The binder covers a stretch of its target, a cytoplasmic protein, where loops and a neighbouring helix present hydrophobic side chains among many acidic ones. It is a 65-residue minibinder that lays its second helix along this surface, with some contacts from its first.

Target sequence: MTREIEALIEKHSLTHIKEKLLAHVFQCVKVIPTPITNLPIGSSKMGGVPDVSVTFEYPTYEGEPLSFIAQFNLVDLHKTGMKNDLPASGMLYFFYFDNENYEGFHEVYGNEYKRGSWRVMYDDAEQLQQIEGIDAKYPQCCLTFQVVEKLPELFIEDEDDSDRFLQLLEELMPDQYDNHQIFGEPFSVQNEVFEEMQEHVGAHHSDITLLFQVDSDEKNCHMAWGDMGMLYFCMANEDIKLRRFDKACCLLQSC

Starting binder: MPGMTLPEREQYVKDLLNEATADIERTKAKIAAGNSPELEQRLYDLKMLQQGYKVILLNRIAKRK

All structures and shifts in binding described here are computed predictions, not experimental observations. Each candidate makes one change to the parent sequence, meaning the best design up to that point.

## Candidate 1: Arg9Lys

Q: Arg9, in the binder's first helix, rests against target Asp227. What does Arg9Lys do?

A: Predicted affinity increases, and Lys9 joins the parent sequence. Lysine forms a salt bridge with Asp227 and also touches target Met228, suggesting that it places the same positive charge more favorably.

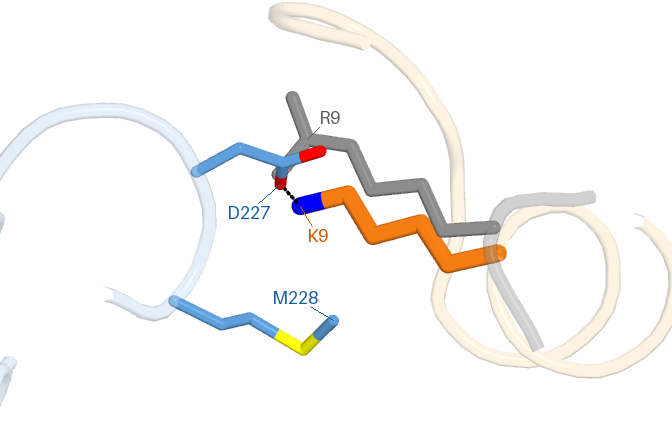
Arg9Lys, with the old binder laid onto the new pose: old side chain gray, new one orange, and target Asp227 and Met228 blue. Throughout, dashed lines are the polar contacts of just the one model drawn; the description keeps to bonds found in a majority of the models.

## Candidate 2: Lys54Phe

Q: Lys54, in the binder's second helix, forms a salt bridge with target Asp163 and touches Leu166. How does Lys54Phe fare?

A: Predicted binding is about level, so Lys54 stays. The ring lies against target Leu166 and Glu170, which may offset the lost salt bridge, though contacts also shift elsewhere.

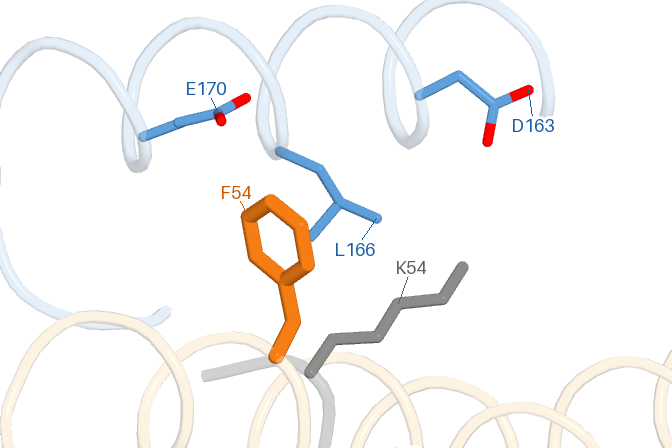
Lys54Phe beside target Asp163, Leu166 and Glu170.

## Candidate 3: Gln51Gly

Q: Midway along the second helix, binder Gln51 touches target Phe155 and hydrogen-bonds to Ser162 and the Ile156 backbone. What follows from Gln51Gly?

A: The predicted loss is large, and the binder can no longer be placed reliably. Glycine has no side chain to make these contacts and tends to destabilize helices; either could matter.

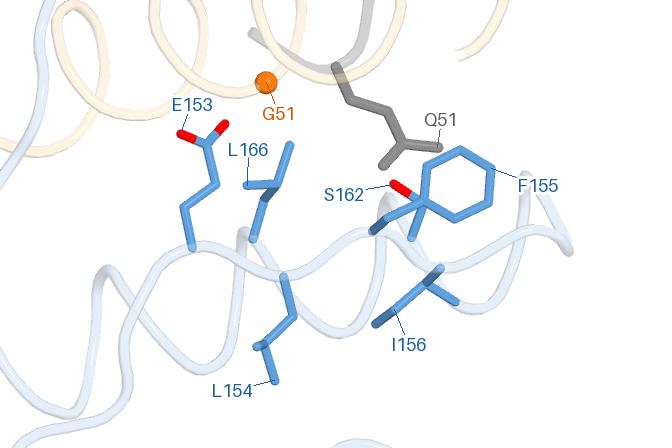
Gln51Gly with target Phe155, Ile156, Ser162 and their neighbours.

## Candidate 4: Gln51Arg

Q: Gln51Arg puts a longer, charged side chain where glutamine meets target Phe155, Ile156 and Ser162. What happens?

A: Predicted affinity decreases sharply, and Gln51 remains. There is no trustworthy bound structure to inspect, but arginine's length and charge may fit poorly so near the target backbone.

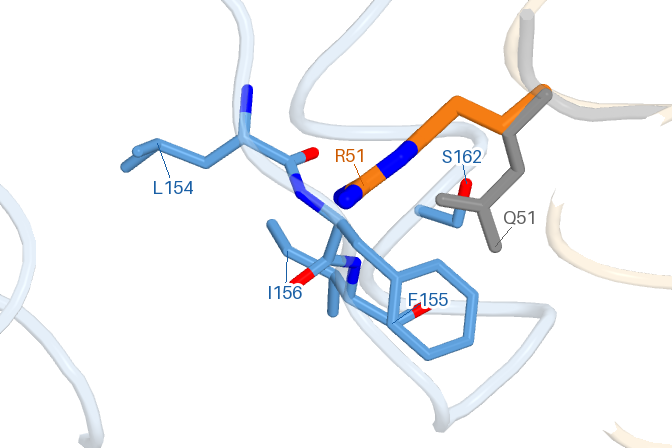
Gln51Arg laid onto the parent's pose, near target Leu154, Phe155, Ile156 and Ser162.

## Candidate 5: Lys54Ile

Q: Binder Lys54 pairs with target Asp163 and leans on Leu166. What is the effect of Lys54Ile?

A: It brings a predicted loss and is set aside. Isoleucine keeps the Leu166 contact but gives up the salt bridge. Unlike phenylalanine, it does not reach target Glu170, so it seems to offer little in exchange.

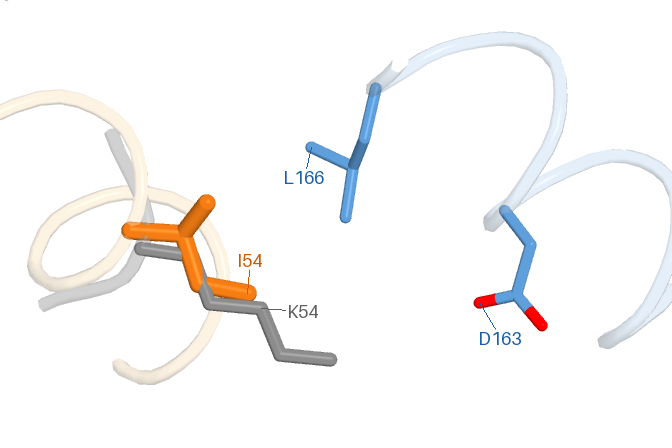
Lys54Ile next to target Asp163 and Leu166.

## Candidate 6: Lys63Asn

Q: In the parent sequence, Lys63 sits near the end of the second helix and touches target Tyr177. What does Lys63Asn do?

A: The prediction hardly moves, and lysine is retained. Asparagine makes no lasting contact with the target, which suggests that the Tyr177 contact contributes little.

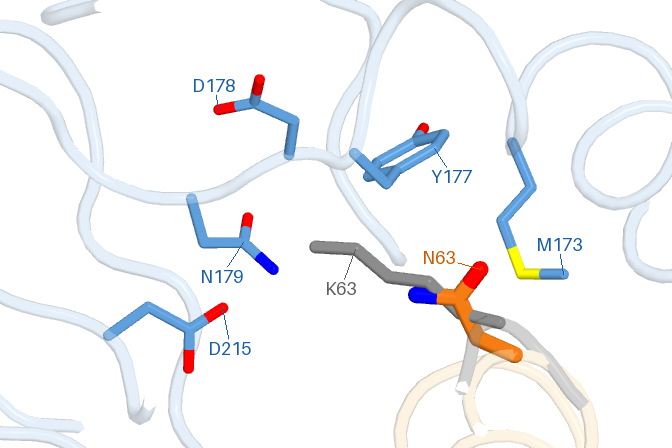
Lys63Asn with nearby target residues, including Met173, Tyr177 and Asp215.

## Candidate 7: Tyr44Asn

Q: Earlier in the second helix, binder Tyr44 lies against target Phe155 and Glu157. How does Tyr44Asn compare?

A: A large predicted loss keeps tyrosine in place. The modelled complex is too uncertain to assign contacts, but a small polar amide probably cannot cover Phe155 as a broad aromatic ring does.

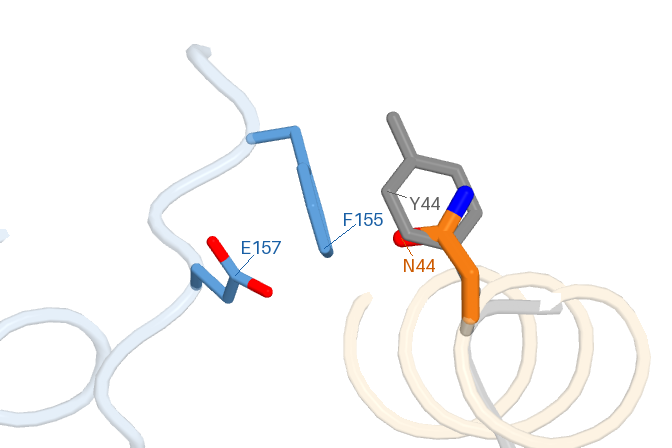
Tyr44Asn beside target Phe155 and Glu157.

## Candidate 8: Lys28Val

Q: From the first helix, binder Lys28 forms a salt bridge with target Glu159. What comes of Lys28Val?

A: Predicted affinity decreases, so Lys28 stays. Valine has no stable partner on the target. Binder Lys54 now pairs with Glu159, but apparently this does not make up for the original bridge and the contacts lost at binder Lys47 and Gln51.

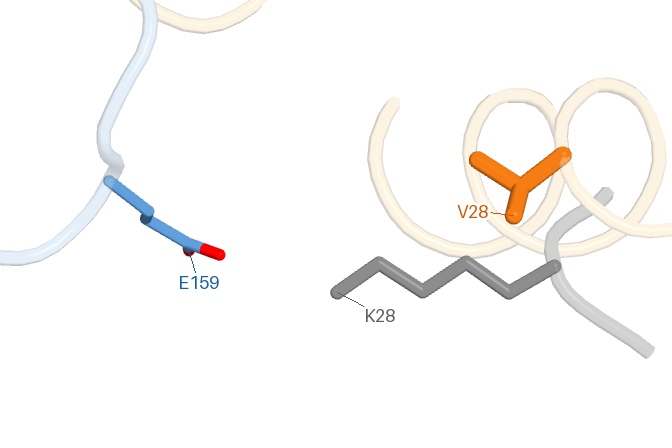
Lys28Val and target Glu159.

## Candidate 9: Gln51Thr

Q: Binder Gln51 touches target Phe155 and hydrogen-bonds to Ile156 and Ser162. What happens with another polar residue, in Gln51Thr?

A: The result is a steep predicted loss, with no dependable placement of the binder, and the change is dropped. Threonine may be too short to reach glutamine's partners, and its branching near the backbone suits helices poorly.

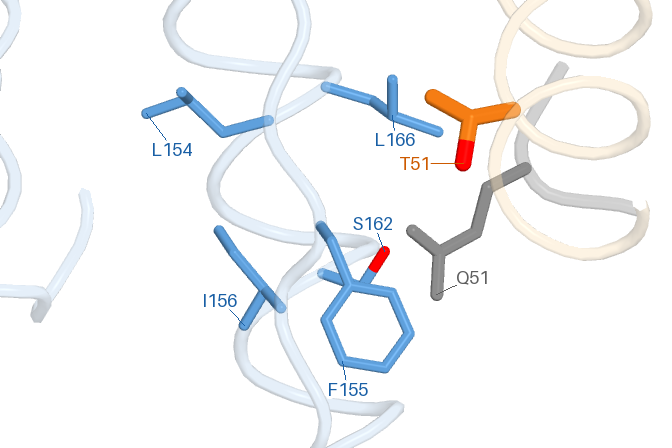
Gln51Thr among target Leu154, Phe155, Ile156, Ser162 and Leu166.

## Candidate 10: Asn59Leu

Q: Late in the second helix, binder Asn59 contacts target Met173, Tyr177 and Phe187. What does Asn59Leu bring?

A: It brings a predicted gain, and Leu59 is carried forward. Leucine touches target Leu169, Glu170, Met173 and Phe187. This largely hydrophobic patch probably suits a hydrocarbon better than an amide, which is costly to bury without hydrogen bonds.

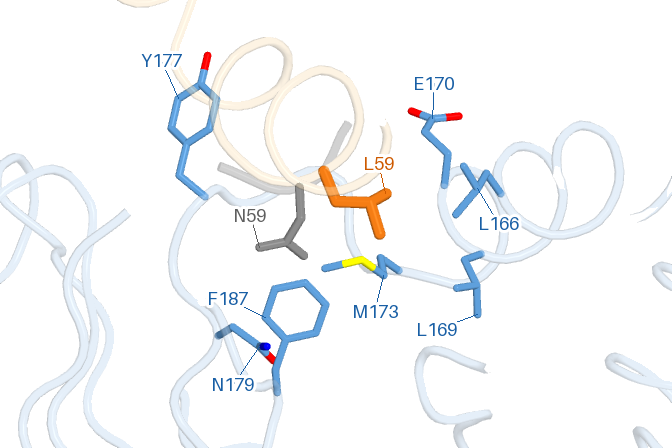
Asn59Leu with target Leu169, Glu170, Met173, Phe187 and surrounding residues.

## Candidate 11: Leu59Phe

Q: Binder Leu59 now sits against target Leu169, Glu170, Met173 and Phe187. How does Leu59Phe fare?

A: Predicted affinity increases, and Phe59 enters the parent sequence. The ring keeps Leu169, Glu170 and Phe187 as partners but not Met173. The contacts alone do not explain the gain; a fuller fit or aromatic packing with Phe187 might.

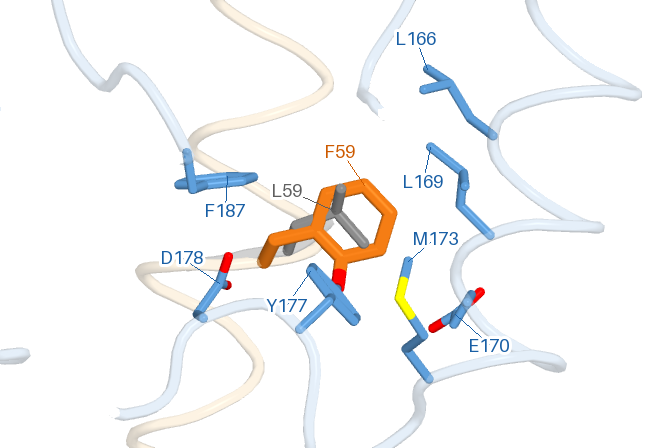
Leu59Phe near target Leu169, Glu170, Met173 and Phe187.

## Candidate 12: Lys47Asn

Q: Lys47, in the binder's second helix, runs along target Phe155, Glu157 and Glu159 and hydrogen-bonds to the Glu157 backbone. What follows from Lys47Asn?

A: A predicted loss leaves the parent sequence as it is. Asparagine retains only the Phe155 contact, although binder Gln50 gains a hydrogen bond to Glu159. Lysine's reach and positive charge likely suit this acidic stretch better.

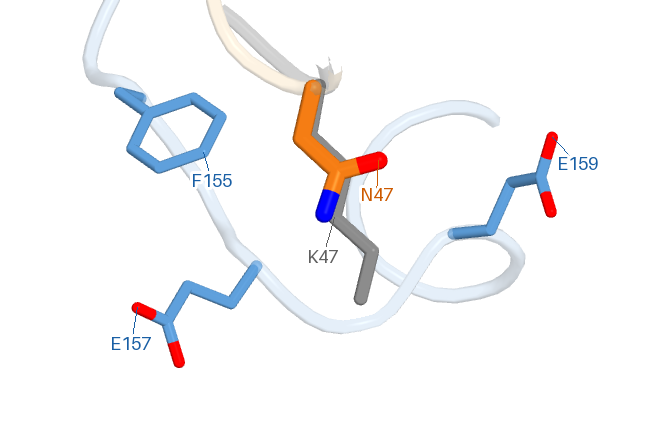
Lys47Asn alongside target Phe155, Glu157 and Glu159.

## Candidate 13: Phe59Val

Q: Binder Phe59 meets target Leu169, Glu170 and Phe187. What is the effect of Phe59Val?

A: Predicted affinity decreases greatly, so Phe59 is kept. Valine reaches only Phe187, and binder Lys47 loses its backbone hydrogen bond to the target. Hydrophobic character alone appears insufficient without the size to span this patch.

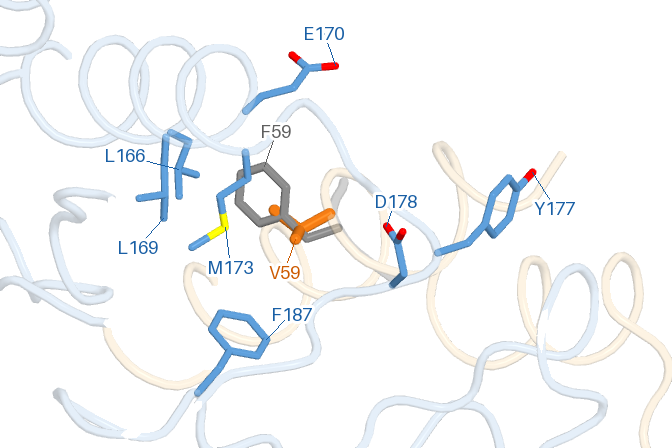
Phe59Val with target residues including Leu169, Glu170 and Phe187.

## Candidate 14: Arg64Phe

Q: At the end of the second helix, binder Arg64 forms a salt bridge with target Asp215, hydrogen-bonds to the Ser216 backbone and touches Met228. How does Arg64Phe compare?

A: Predicted affinity is essentially unchanged, and Arg64 stays. The ring rests on Ser216 and Met228 while binder Lys63 takes over the backbone hydrogen bond, perhaps balancing the missing salt bridge.

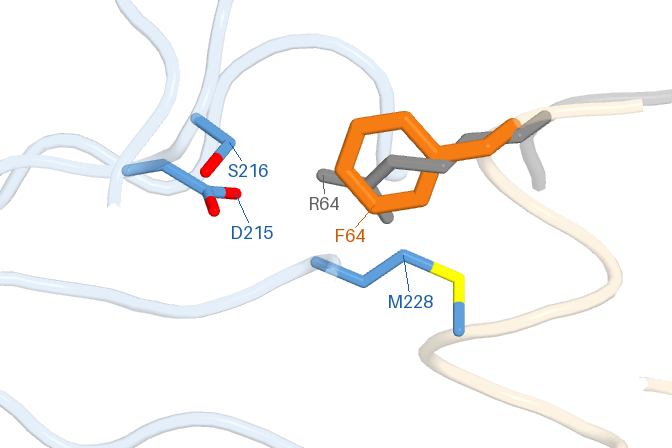
Arg64Phe beside target Asp215, Ser216 and Met228.

## Candidate 15: Gln51Phe

Q: Binder Gln51 now hydrogen-bonds to target Ser162 and the backbones of Leu154 and Ile156, while touching Phe155. What does Gln51Phe do?

A: There is no clear predicted gain or loss, and glutamine remains. The ring contacts target Glu153, Leu154, Phe155 and Leu166. Broad packing can apparently stand in for the hydrogen bonds here.

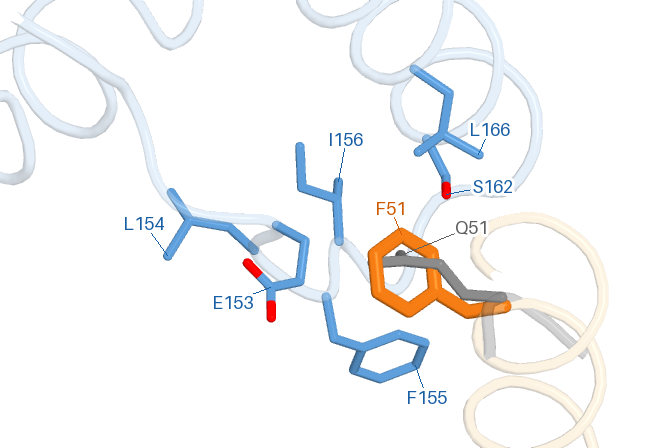
Gln51Phe amid target Glu153, Leu154, Phe155, Ser162 and Leu166.

## Candidate 16: Gln51Ile

Q: Gln51Ile puts a branched hydrocarbon where glutamine engages target Leu154, Phe155, Ile156 and Ser162. What happens?

A: Predicted affinity decreases, and the change is not kept. Isoleucine touches only Phe155, and binder Arg64 loses its salt bridge with target Asp215. It seems to supply neither glutamine's hydrogen bonds nor phenylalanine's coverage.

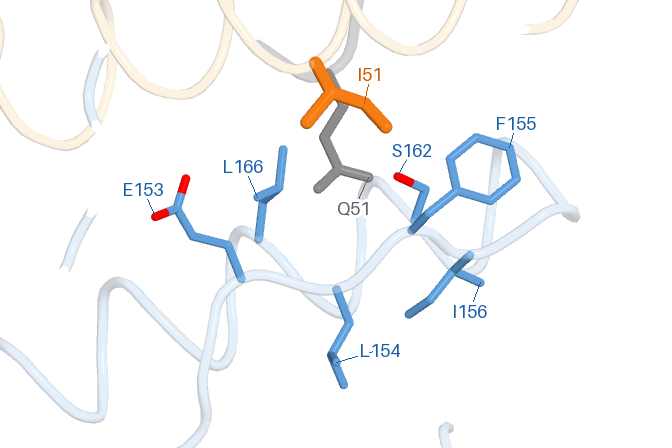
Gln51Ile near target Leu154, Phe155, Ile156 and Ser162.

## Candidate 17: Asp23Glu

Q: Asp23, in the binder's first helix, has no persistent contact with the target. What comes of Asp23Glu?

A: Predicted binding holds about steady, and Asp23 stays. Glutamate keeps the same charge and likewise finds no partner, so the interface probably feels little difference.

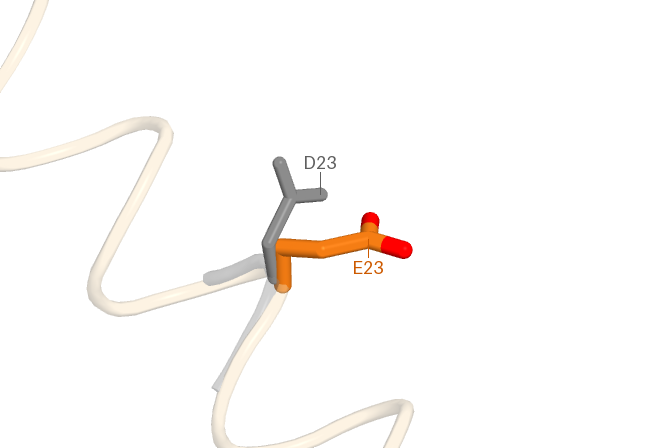
Asp23Glu, with no target residue near enough to be drawn.

## What this target wants from a binder

The best design carries Arg9Lys and Asn59Phe, the latter by way of leucine, for a large predicted gain over the start.

Final binder: MPGMTLPEKEQYVKDLLNEATADIERTKAKIAAGNSPELEQRLYDLKMLQQGYKVILLFRIAKRK

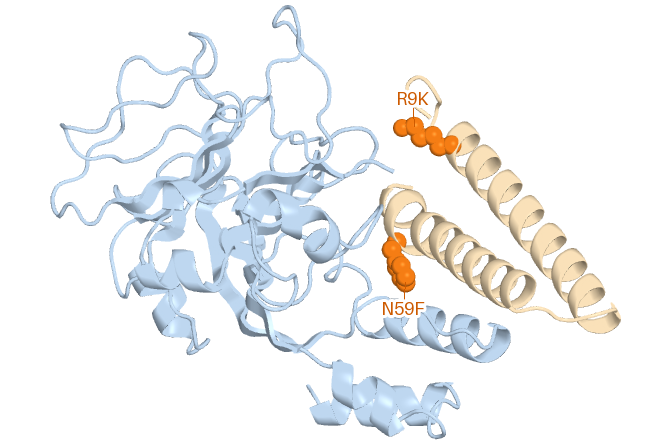
The whole final complex, with the target pale blue, the binder pale orange and side chains that differ from the start as orange spheres.

The predictions favor a helix anchored on two parts of the target. At the patch formed by target Leu169 and Phe187, binder position 59 does best with a large hydrophobic side chain: phenylalanine leads leucine, while asparagine and valine are best avoided. Around target Phe155, they favor tyrosine's ring at binder position 44 and, at 51, either glutamine's hydrogen bonds or phenylalanine's broad packing. Asparagine at 44 and glycine, threonine or arginine at 51 bring large predicted losses, and isoleucine at 51 a smaller one.

Around these anchors, the predictions favor lysines facing the target's acidic residues: binder position 9 near Asp227, 28 and 47 near Glu159, and 54 near Asp163, where phenylalanine does about as well. Positions 23, 63 and 64 tolerate the changes tried. At 28, 47 and 54, the predictions argue against short, neutral side chains that give up both lysine's charge and its reach.